The target was an acyl-CoA thioesterase from Bacteroidota, or possibly one domain of it. Its site for this antibody Fv centred on a strand and the loop that follows it, along with neighbouring strands and a stretch near the C-terminus.

Target sequence: MDSITTQTRVIFPCDLNNHETLFGGKALMWMDEVAYITVLRYLNHNAVTIAVNKLNYANPVKAGDIIEISGIVTNVGSVKITVHVEIQREEMETGGKSKAIEADFVFAPIDENHKPVRVPAEKI

Starting Fv: VH: QVQLQQPGTELVNPGASLKMSCKTSGYNFTTYYMHWVKQTPGQGLEWIGAINPALGRTSYSQKFKGKATLTTDTSSSTAYMQLSSLTSEDSAVYYCARGRQDLIDYWGQGTSVTVSS VL: QIVLTQSPSSLAVSVGEKVTLSCKSSQSLLESLVKEYLLAWYQQKSGRSPKLLLHWASDRVSGVPDRFTGSGSGTDFTLTISSVKAEDLAVYYCQQYLDESPTFGGGTKLEIK

The predicted pose of the binder on its target:
């Protein structure tokens, strides 16, 4: 349960695409921000997003929905760290939650010259 | 202190299935992959697969797809491997081994499996 | 899949001799971000599980004697034991960790005369 970052948002009409669902690019931007915060808290070290994998848009998100965006460190390699990010849709009328979007965000630690470096051994 | 505890020996009949355990302590179980490795005298060390306990995501060597199934129980910090349709070729020592996605650093003592004829 | 070939398959040496063990990879083990080689060496004594000796091709794990040195680049790697001791009797394996499907070499059995 350690190293979890959560943000909560309400979805406004300005967040939608022309099909009345949350714009995928905006969702991805919010997910990347949560992932970055998650990895920074884990590392206490600067890092950069190098890949987004396994992006899945499972359920549409609509105006008025409340979403929870959560990030958790799921893998620590010698060079890369993966943060799994999920968006949960909260249905206000039922109180139920469903998974709307998920992806894996891959980060590499960088030094002050933005050069990639090893993941510090003590962070395992 | 990191520990990976495996049963020492298993004697099983051909055609049966075997689920072996790897109970862990001394580290954060969900932050590391659990790897499984087969060792035989003629083939040395063969990587079977790995499981990410945080999400239950698995990967398998092509040779062991359909033979091995990896699972975990996060509440008990225990990893499992089930081998199906056992034959004499499955007689070997099986290690669980903790690692990062890429580097294996701690090994269990191994479970010696003998499939009787 | 990345294939690792170790040579020799076995050898016998006297205490105090220098030993060089070879591990050759079917492709470069260079990690492109940090520009380092992702190769590990393990020692396995009879009846025991493997023990990690080196990672990053040349970095010794804490507690490993300095008589064990790793070197190499690209596809060709070596483990050198500068002055063999009786307790070095073991099988030595190399392992690549460049991708998510690690593979091992076939091992080199070191015997003490």
């Amino acid at each position: 349960m350690d190293s979890i970052t959560t943000q909560t948002r309400v979805i406004f009409p300005c967040d939608l695409n022309n099909h009345e669902t949350l714009f995928g690019g905006k969702a991805l931007m919010w997910m990347d921000e949560v992932a970055y915060i998650t990895v920074l808290r884990y590392l206490n070290h600067n890092a950069v997003t190098i890949a987004v994998n396994k992006l899945n848009y499972a359920n549409p998100v609509k105006a008025g929905d409340i979403i929870e965006i959560s990030g958790i460190v799921t893998n620590v390699g010698s060079v890369k760290i993966t943060v799994h990010v999920e968006i949960q849709r909260e249905e206000m009328e039922t109180g139920g939650k469903s998974k709307a979007i998920e992806a894996d965000f891959v980060f590499a630690p960088i030094d002050e010259n933005h050069k990639p470096v090893r993941v510090p051994a003590e962070k395992i | 202190q990191v520990q990976l505890q495996q049963p020492g020996t298993e004697l099983v009949n051909p055609g049966a299935s075997l689920k072996m355990s790897c109970k862990t302590s001394g580290y954060n179980f969900t932050t590391y992959y659990m790897h499984w490795v087969k060792q035989t005298p003629g083939q040395g060390l063969e990587w079977i697969g790995a499981i990410n306990p945080a999400l239950g995501r698995t990967s398998y060597s092509q040779k062991f797809k359909g033979k091995a199934t990896l699972t975990t129980d996060t509440s008990s910090s225990t990893a499992y491997m089930q081998l199906s349709s056992l034959t004499s070729e499955d007689s070997a020592v099986y290690y669980c081994a903790r690692g990062r996605q890429d580097l294996i650093d701690y090994w269990g003592q191994g479970t010696s499996v003998t499939v009787s004829s | 899949q990345i294939v690792l070939t170790q040579s020799p398959s076995s050898l016998a040496v006297s205490v105090g001799e220098k030993v060089t063990l070879s591990c050759k990879s079917s492709q470069s083990l260079l990690e492109s971000l940090v520009k380092e080689y992702l190769l590990a060496w393990y020692q396995q004594k009879s009846g025991r599980s493997p023990k990690l000796l080196l990672h990053w091709a040349s970095d010794r794990v804490s507690g490993v004697p300095d008589r064990f040195t790793g070197s190499g680049s690209g596809t060709d790697f070596t483990l050198t034991i500068s002055s063999v001791k009786a307790e070095d009797l073991a099988v030595y394996y190399c392992q690549q960790y460049l991708d998510e499907s690690p593979t091992f070499g076939g091992g080199t059995k070191l015997e003490i005369k």

All structures and binding effects here were predicted by computer, and none was measured in a laboratory. Binder residues are marked HC (heavy chain) or LC (light chain), and unmarked residues belong to the target. Numbering is sequential along each chain and follows no antibody scheme.

In the starting design, which was the first baseline, the HC loops followed the target from Thr74 to Ser78 and reached across to His84 and Asp104. The LC surrounded Val79 and formed salt bridges with Arg118.

The first variant, HC R100L with LC V34A, came out behind in the prediction. HC Arg100 had rested against Val76 and Gly77 and hydrogen-bonded to the Gly77 backbone, while LC Val34 had touched Val79, Pro116 and Val117. A leucine side chain cannot make that bond, and alanine covers less surface. Either loss could have mattered, but the variant gave no reliable structure to inspect.

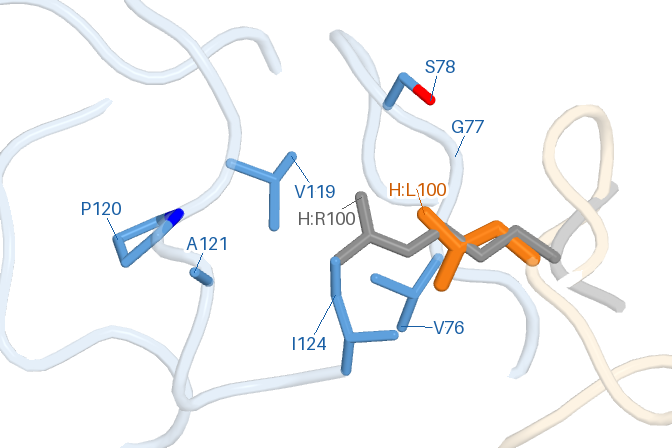
HC R100L near Val76 and Gly77, with the old side chain in gray, the new one in orange and target residues in blue. The close-ups each come from a single predicted structure, whose polar contacts are dashed; the description keeps to bonds found in a majority of the models.

HC Y32R/N52Q left predicted affinity about the same. HC Tyr32 had only grazed Ile124, whereas the arginine lay against Val76 and hydrogen-bonded to Tyr42 and the Lys123 backbone. HC Gln52 kept the asparagine's bond to the Thr74 backbone and added packing there. Elsewhere, LC Leu33 lost contact with Val79. The added contacts brought no net benefit, and the baseline stayed.

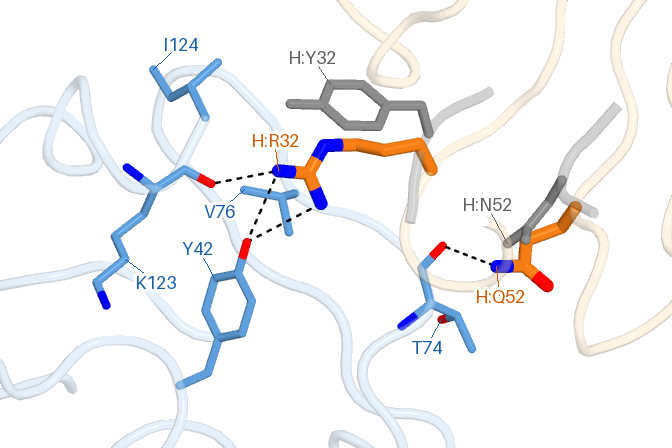
HC Y32R/N52Q with target Tyr42, Thr74, Val76 and Lys123.

With HC N52Q/Q101N, the modelled interaction got stronger. HC Gln52 again both bonded to and packed against Thr74. The shorter HC Asn101 stayed against Asn75, now hydrogen-bonding through its own backbone. HC Thr31 gained contact with Val73 and HC Arg57 with Lys54, although HC Asp102 lost some of its hold on Gly77 and Ser78. A better fit along the strand is plausible, but neither change was tested alone. Both entered the baseline.

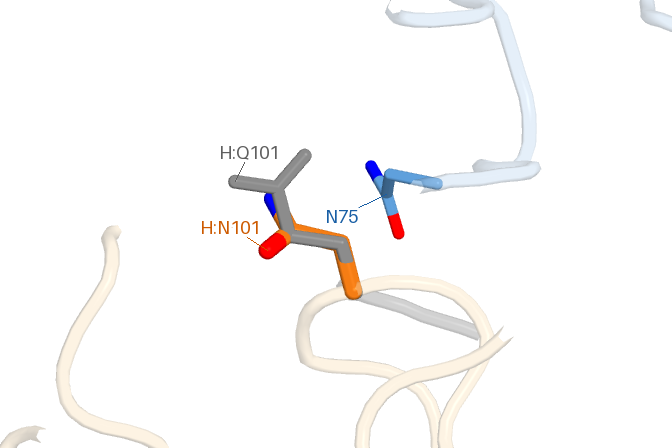
HC Q101N beside target Asn75.

Pairing HC L55K with LC D59S decreased predicted affinity sharply. HC Leu55 had lain against Thr74 and His84, and LC Asp59 had formed a salt bridge with Arg118. No dependable binding geometry emerged, so the cause is an inference: lysine put a charge into a packing position, while serine removed a partner for the target's arginine.

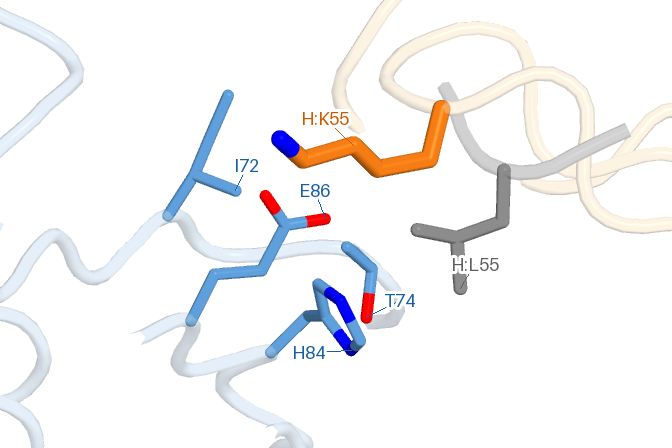
HC L55K with target Ile72, Thr74, His84 and Glu86.

HC L55N/R100Y was predicted to be harmful. HC Asn55 hardly reached Thr74, giving up the leucine's packing there and on His84. HC Arg100 had touched Val76 and Ile124 in this baseline, and the tyrosine kept Ile124 but exchanged Val76 for packing and a backbone bond at Ala121. HC Asn101 also lost its bond to Asn75. The new C-terminal contacts apparently did not repay the losses along the strand.

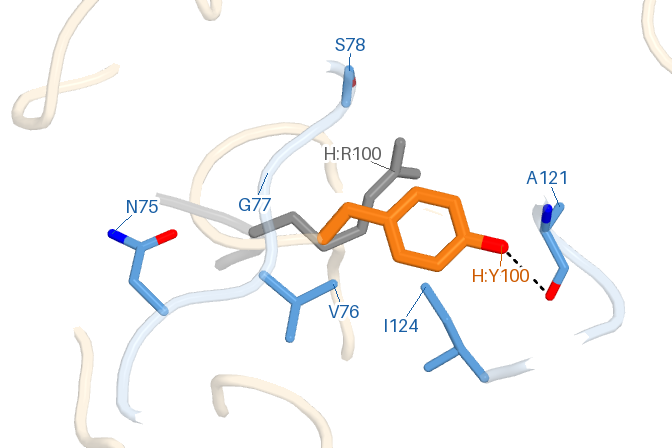
HC R100Y among target Val76, Gly77, Ala121 and Ile124.

The modelled interaction got weaker with HC Y33G/N101L. Glycine removed the HC Tyr33 ring from Asn75 and made no lasting contact. HC Leu101 touched Asn75 and Gly77 but lacked the asparagine's backbone hydrogen bond. A poorer polar match around Asn75 or a more flexible loop could explain the result.

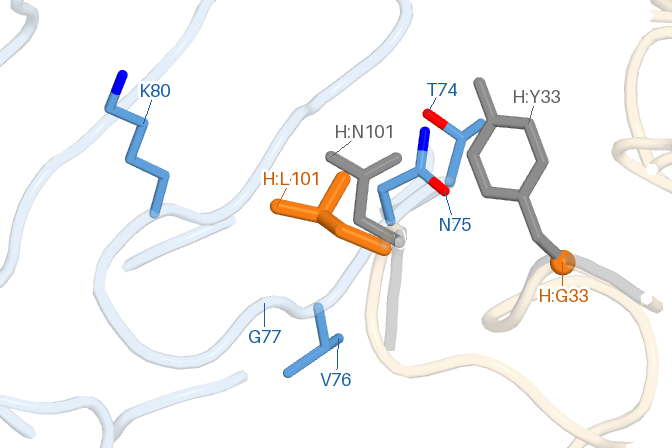
HC Y33G/N101L around target Thr74, Asn75 and Gly77.

HC Y33F/L55Y came out behind the baseline in the prediction. HC Phe33 sat against Asn75 as the tyrosine had. HC Tyr55 kept the leucine's packing partners and added hydrogen bonds to Thr74 and Asp104. However, HC Arg57 lost its salt bridge to Asp104 and its contact with Lys54, and HC Asn101 lost its bond to Asn75. The larger ring may have competed with the arginine for Asp104.

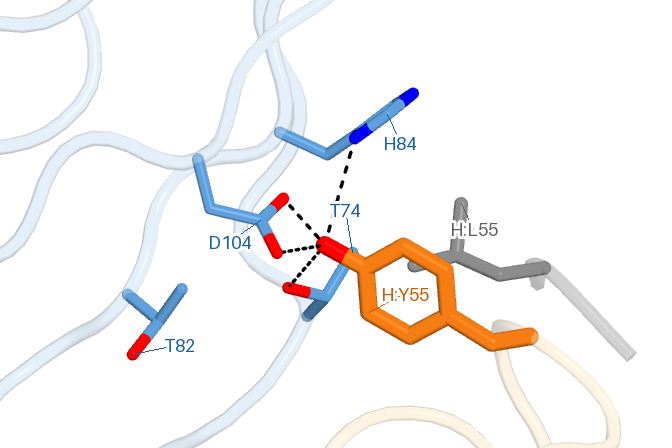
HC L55Y with target Thr74, His84 and Asp104.

HC Y32N with LC E36D was predicted to be harmless, though no improvement. In this baseline, HC Tyr32 had bonded to Tyr42 and leaned on Val76. The asparagine bonded to the Val76 backbone instead, as did the backbone of HC Thr31, perhaps compensating for the missing ring. LC Asp36, shorter but still acidic, preserved the salt bridge to Arg118. Neither change was kept.

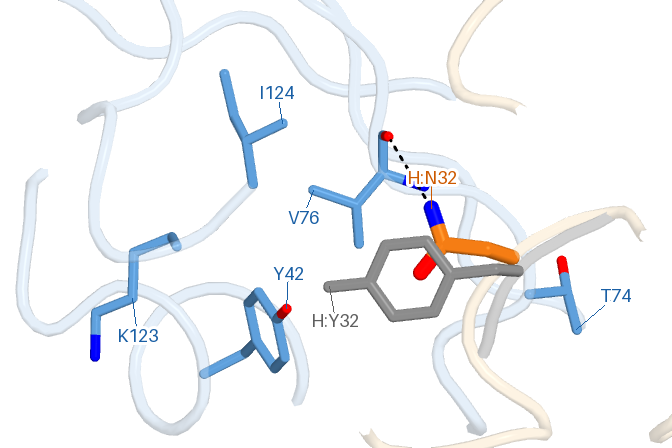
HC Y32N near target Tyr42, Val76 and Ile124.

On its own, HC Y33F made no real difference to predicted affinity and was not adopted. The ring still met Asn75, so the hydroxyl looked dispensable. This pointed to HC L55Y, alone or in combination, as the likely problem in the earlier pair.

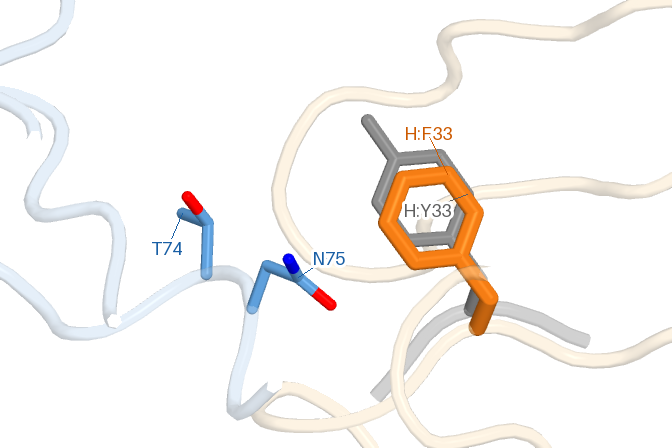
HC Y33F next to target Thr74 and Asn75.

Combining HC N101K with LC L33Y made the modelled interaction much weaker. HC Asn101 had fitted against Asn75, and LC Leu33 against Lys80 and Pro116. Both replacements were larger, and one added positive charge near an already basic part of the target. Crowding or repulsion was possible, but the complex was too uncertain to show either.

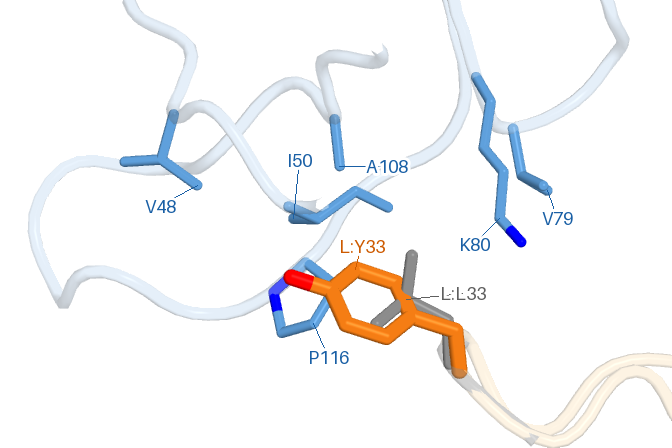
LC L33Y among target Ile50, Val79, Lys80 and Pro116.

HC T31L came out level in the prediction. The threonine had touched Val73 and made a backbone-to-backbone bond with Asn75. Leucine spread over Tyr42, Val73 and Val76, and the backbone bond shifted to Val76. The position seemed to have room for a larger hydrophobic group without rewarding it, and threonine stayed.

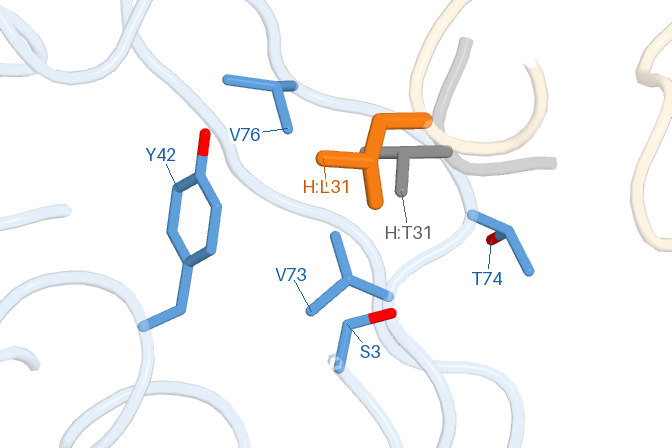
HC T31L with target Tyr42, Val73 and Val76.

Predicted affinity held roughly steady with HC Y33E. The glutamate only brushed Asn75, where the ring had packed. Meanwhile, LC Glu31 traded its Val79 contact for a salt bridge to Lys80, LC Trp56 bonded to Ser78, and LC Val34 left Pro116 and Val117. The change was not kept, but it suggested that lost ring packing alone did not explain the HC Y33G/N101L result.

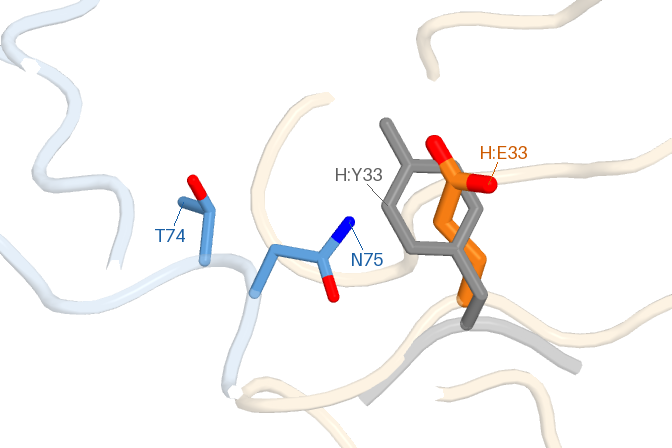
HC Y33E beside target Thr74 and Asn75.

HC D105P increased predicted affinity and joined the baseline. Direct contacts did not explain this, since the aspartate had scarcely reached Ile124 and proline had no consistent target partner. Nearby, HC Arg98 gained a salt bridge to Glu122, while HC Arg100 left Ile124 and HC Asn101 lost its backbone bond to Asn75. Proline may have reshaped the base of CDR-H3, or removing the acid may have freed HC Arg98 to face the target.

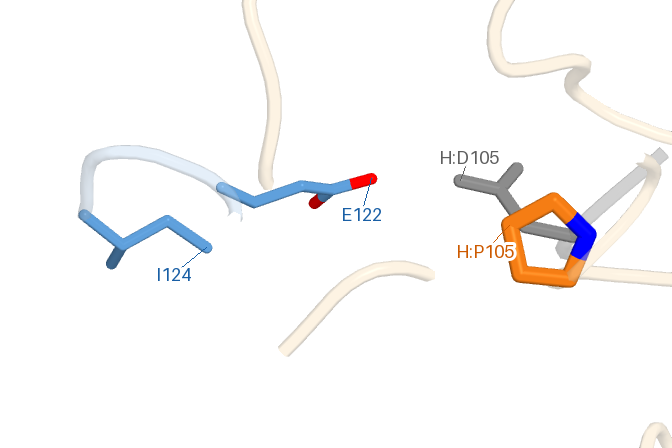
HC D105P near target Glu122 and Ile124.

HC Y32M with LC E31F fell far behind in the prediction. HC Tyr32 had engaged Tyr42 and Val76, and LC Glu31 had touched Val79. The variant could not be placed on the target with confidence. Arginine and asparagine, both able to hydrogen-bond, had been tolerated at HC position 32, so methionine may have lacked a needed polar group. The bulky, uncharged LC Phe31 was an equally possible cause.

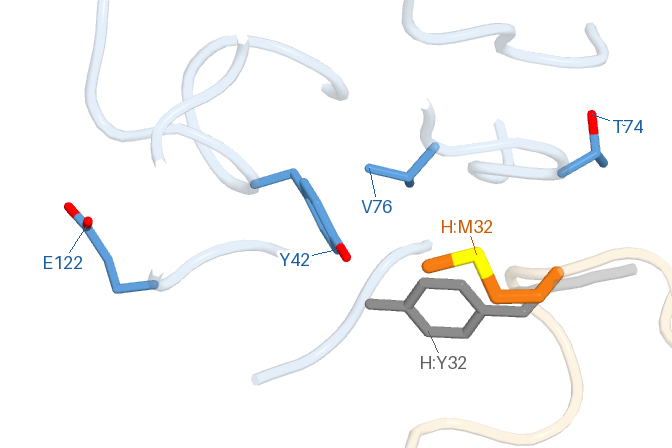
HC Y32M with target Tyr42, Val76 and Glu122.

HC R100G with LC L38F produced a large increase in predicted affinity, and both changes were kept. In this baseline, HC Arg100 had touched Gly77 and bonded to the backbones of Val119 and Pro120, whereas glycine only skimmed Asn75 to Gly77. LC Leu38 had made no lasting contact, but phenylalanine reached Ser78 and Val79. HC Tyr32 gained contacts with Lys123 and Ile124, and HC Arg98 exchanged its Glu122 salt bridge for a bond to the Ile124 backbone. The ring may have filled a gap while glycine let the target's tail settle closer, though their contributions were not separated.

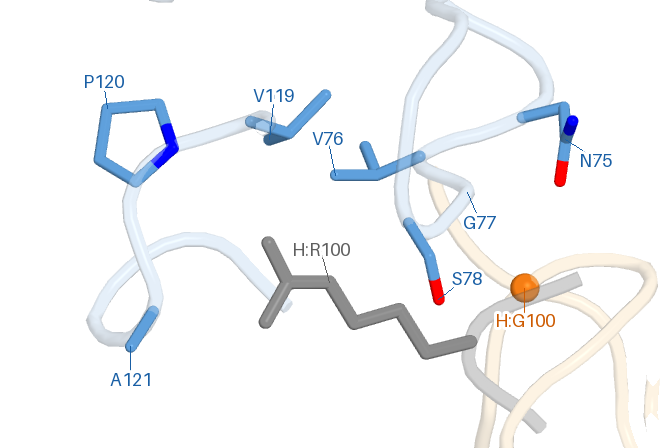
HC R100G among target Val76, Gly77, Val119 and Pro120.

The best design overall therefore carried HC N52Q/R100G/Q101N/D105P and LC L38F. It came out far ahead of the start in the prediction, with a confidently modelled interface.

Final Fv: VH: QVQLQQPGTELVNPGASLKMSCKTSGYNFTTYYMHWVKQTPGQGLEWIGAIQPALGRTSYSQKFKGKATLTTDTSSSTAYMQLSSLTSEDSAVYYCARGGNDLIPYWGQGTSVTVSS VL: QIVLTQSPSSLAVSVGEKVTLSCKSSQSLLESLVKEYFLAWYQQKSGRSPKLLLHWASDRVSGVPDRFTGSGSGTDFTLTISSVKAEDLAVYYCQQYLDESPTFGGGTKLEIK

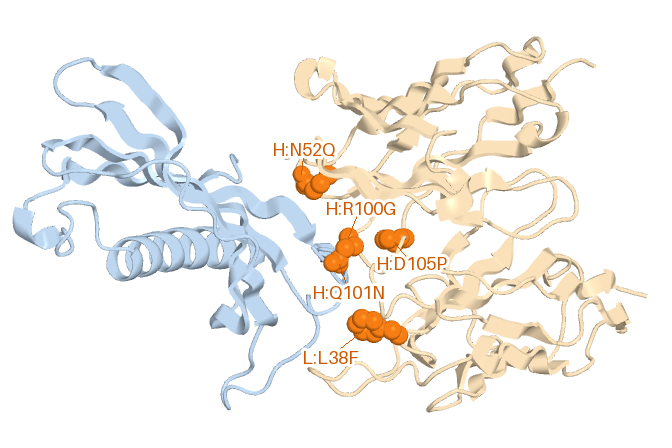
The whole final complex, with the target in pale blue, the binder in pale orange and side chains that differ from the start as orange spheres.

For this target, the predictions favored hydrogen-bonding partners along the Thr74 to Val76 strand, supplied by HC Gln52, a compact HC Asn101 and the backbone of HC Thr31. Beside them, they favored a moderately sized nonpolar HC Leu55, with HC Arg57 free to pair with Asp104. The Ser78 and Val79 loop suited a hydrophobic and aromatic surround of LC Leu33, LC Val34, LC Phe38 and LC Trp56, with HC Asp102 bonding to the serine. Arg118 was matched by acids at LC positions 36 and 59. In the best model, HC Tyr32 and HC Arg98 held the C-terminus, while HC Gly100 and HC Pro105 probably served loop shape.

HC positions 31 to 33 accepted several substitutions without predicted gain. The disfavored variants included those that replaced HC Leu55, put leucine or lysine at HC position 101, placed aromatic rings at LC positions 31 or 33, trimmed LC Val34 or removed the LC Asp59 charge. Each of these came paired with another change, so they are cautions and not firm rules. Overall, the predictions favored preserving the strand contacts and the charge pairs at Asp104 and Arg118, with close packing around Val79, over simply adding contacts.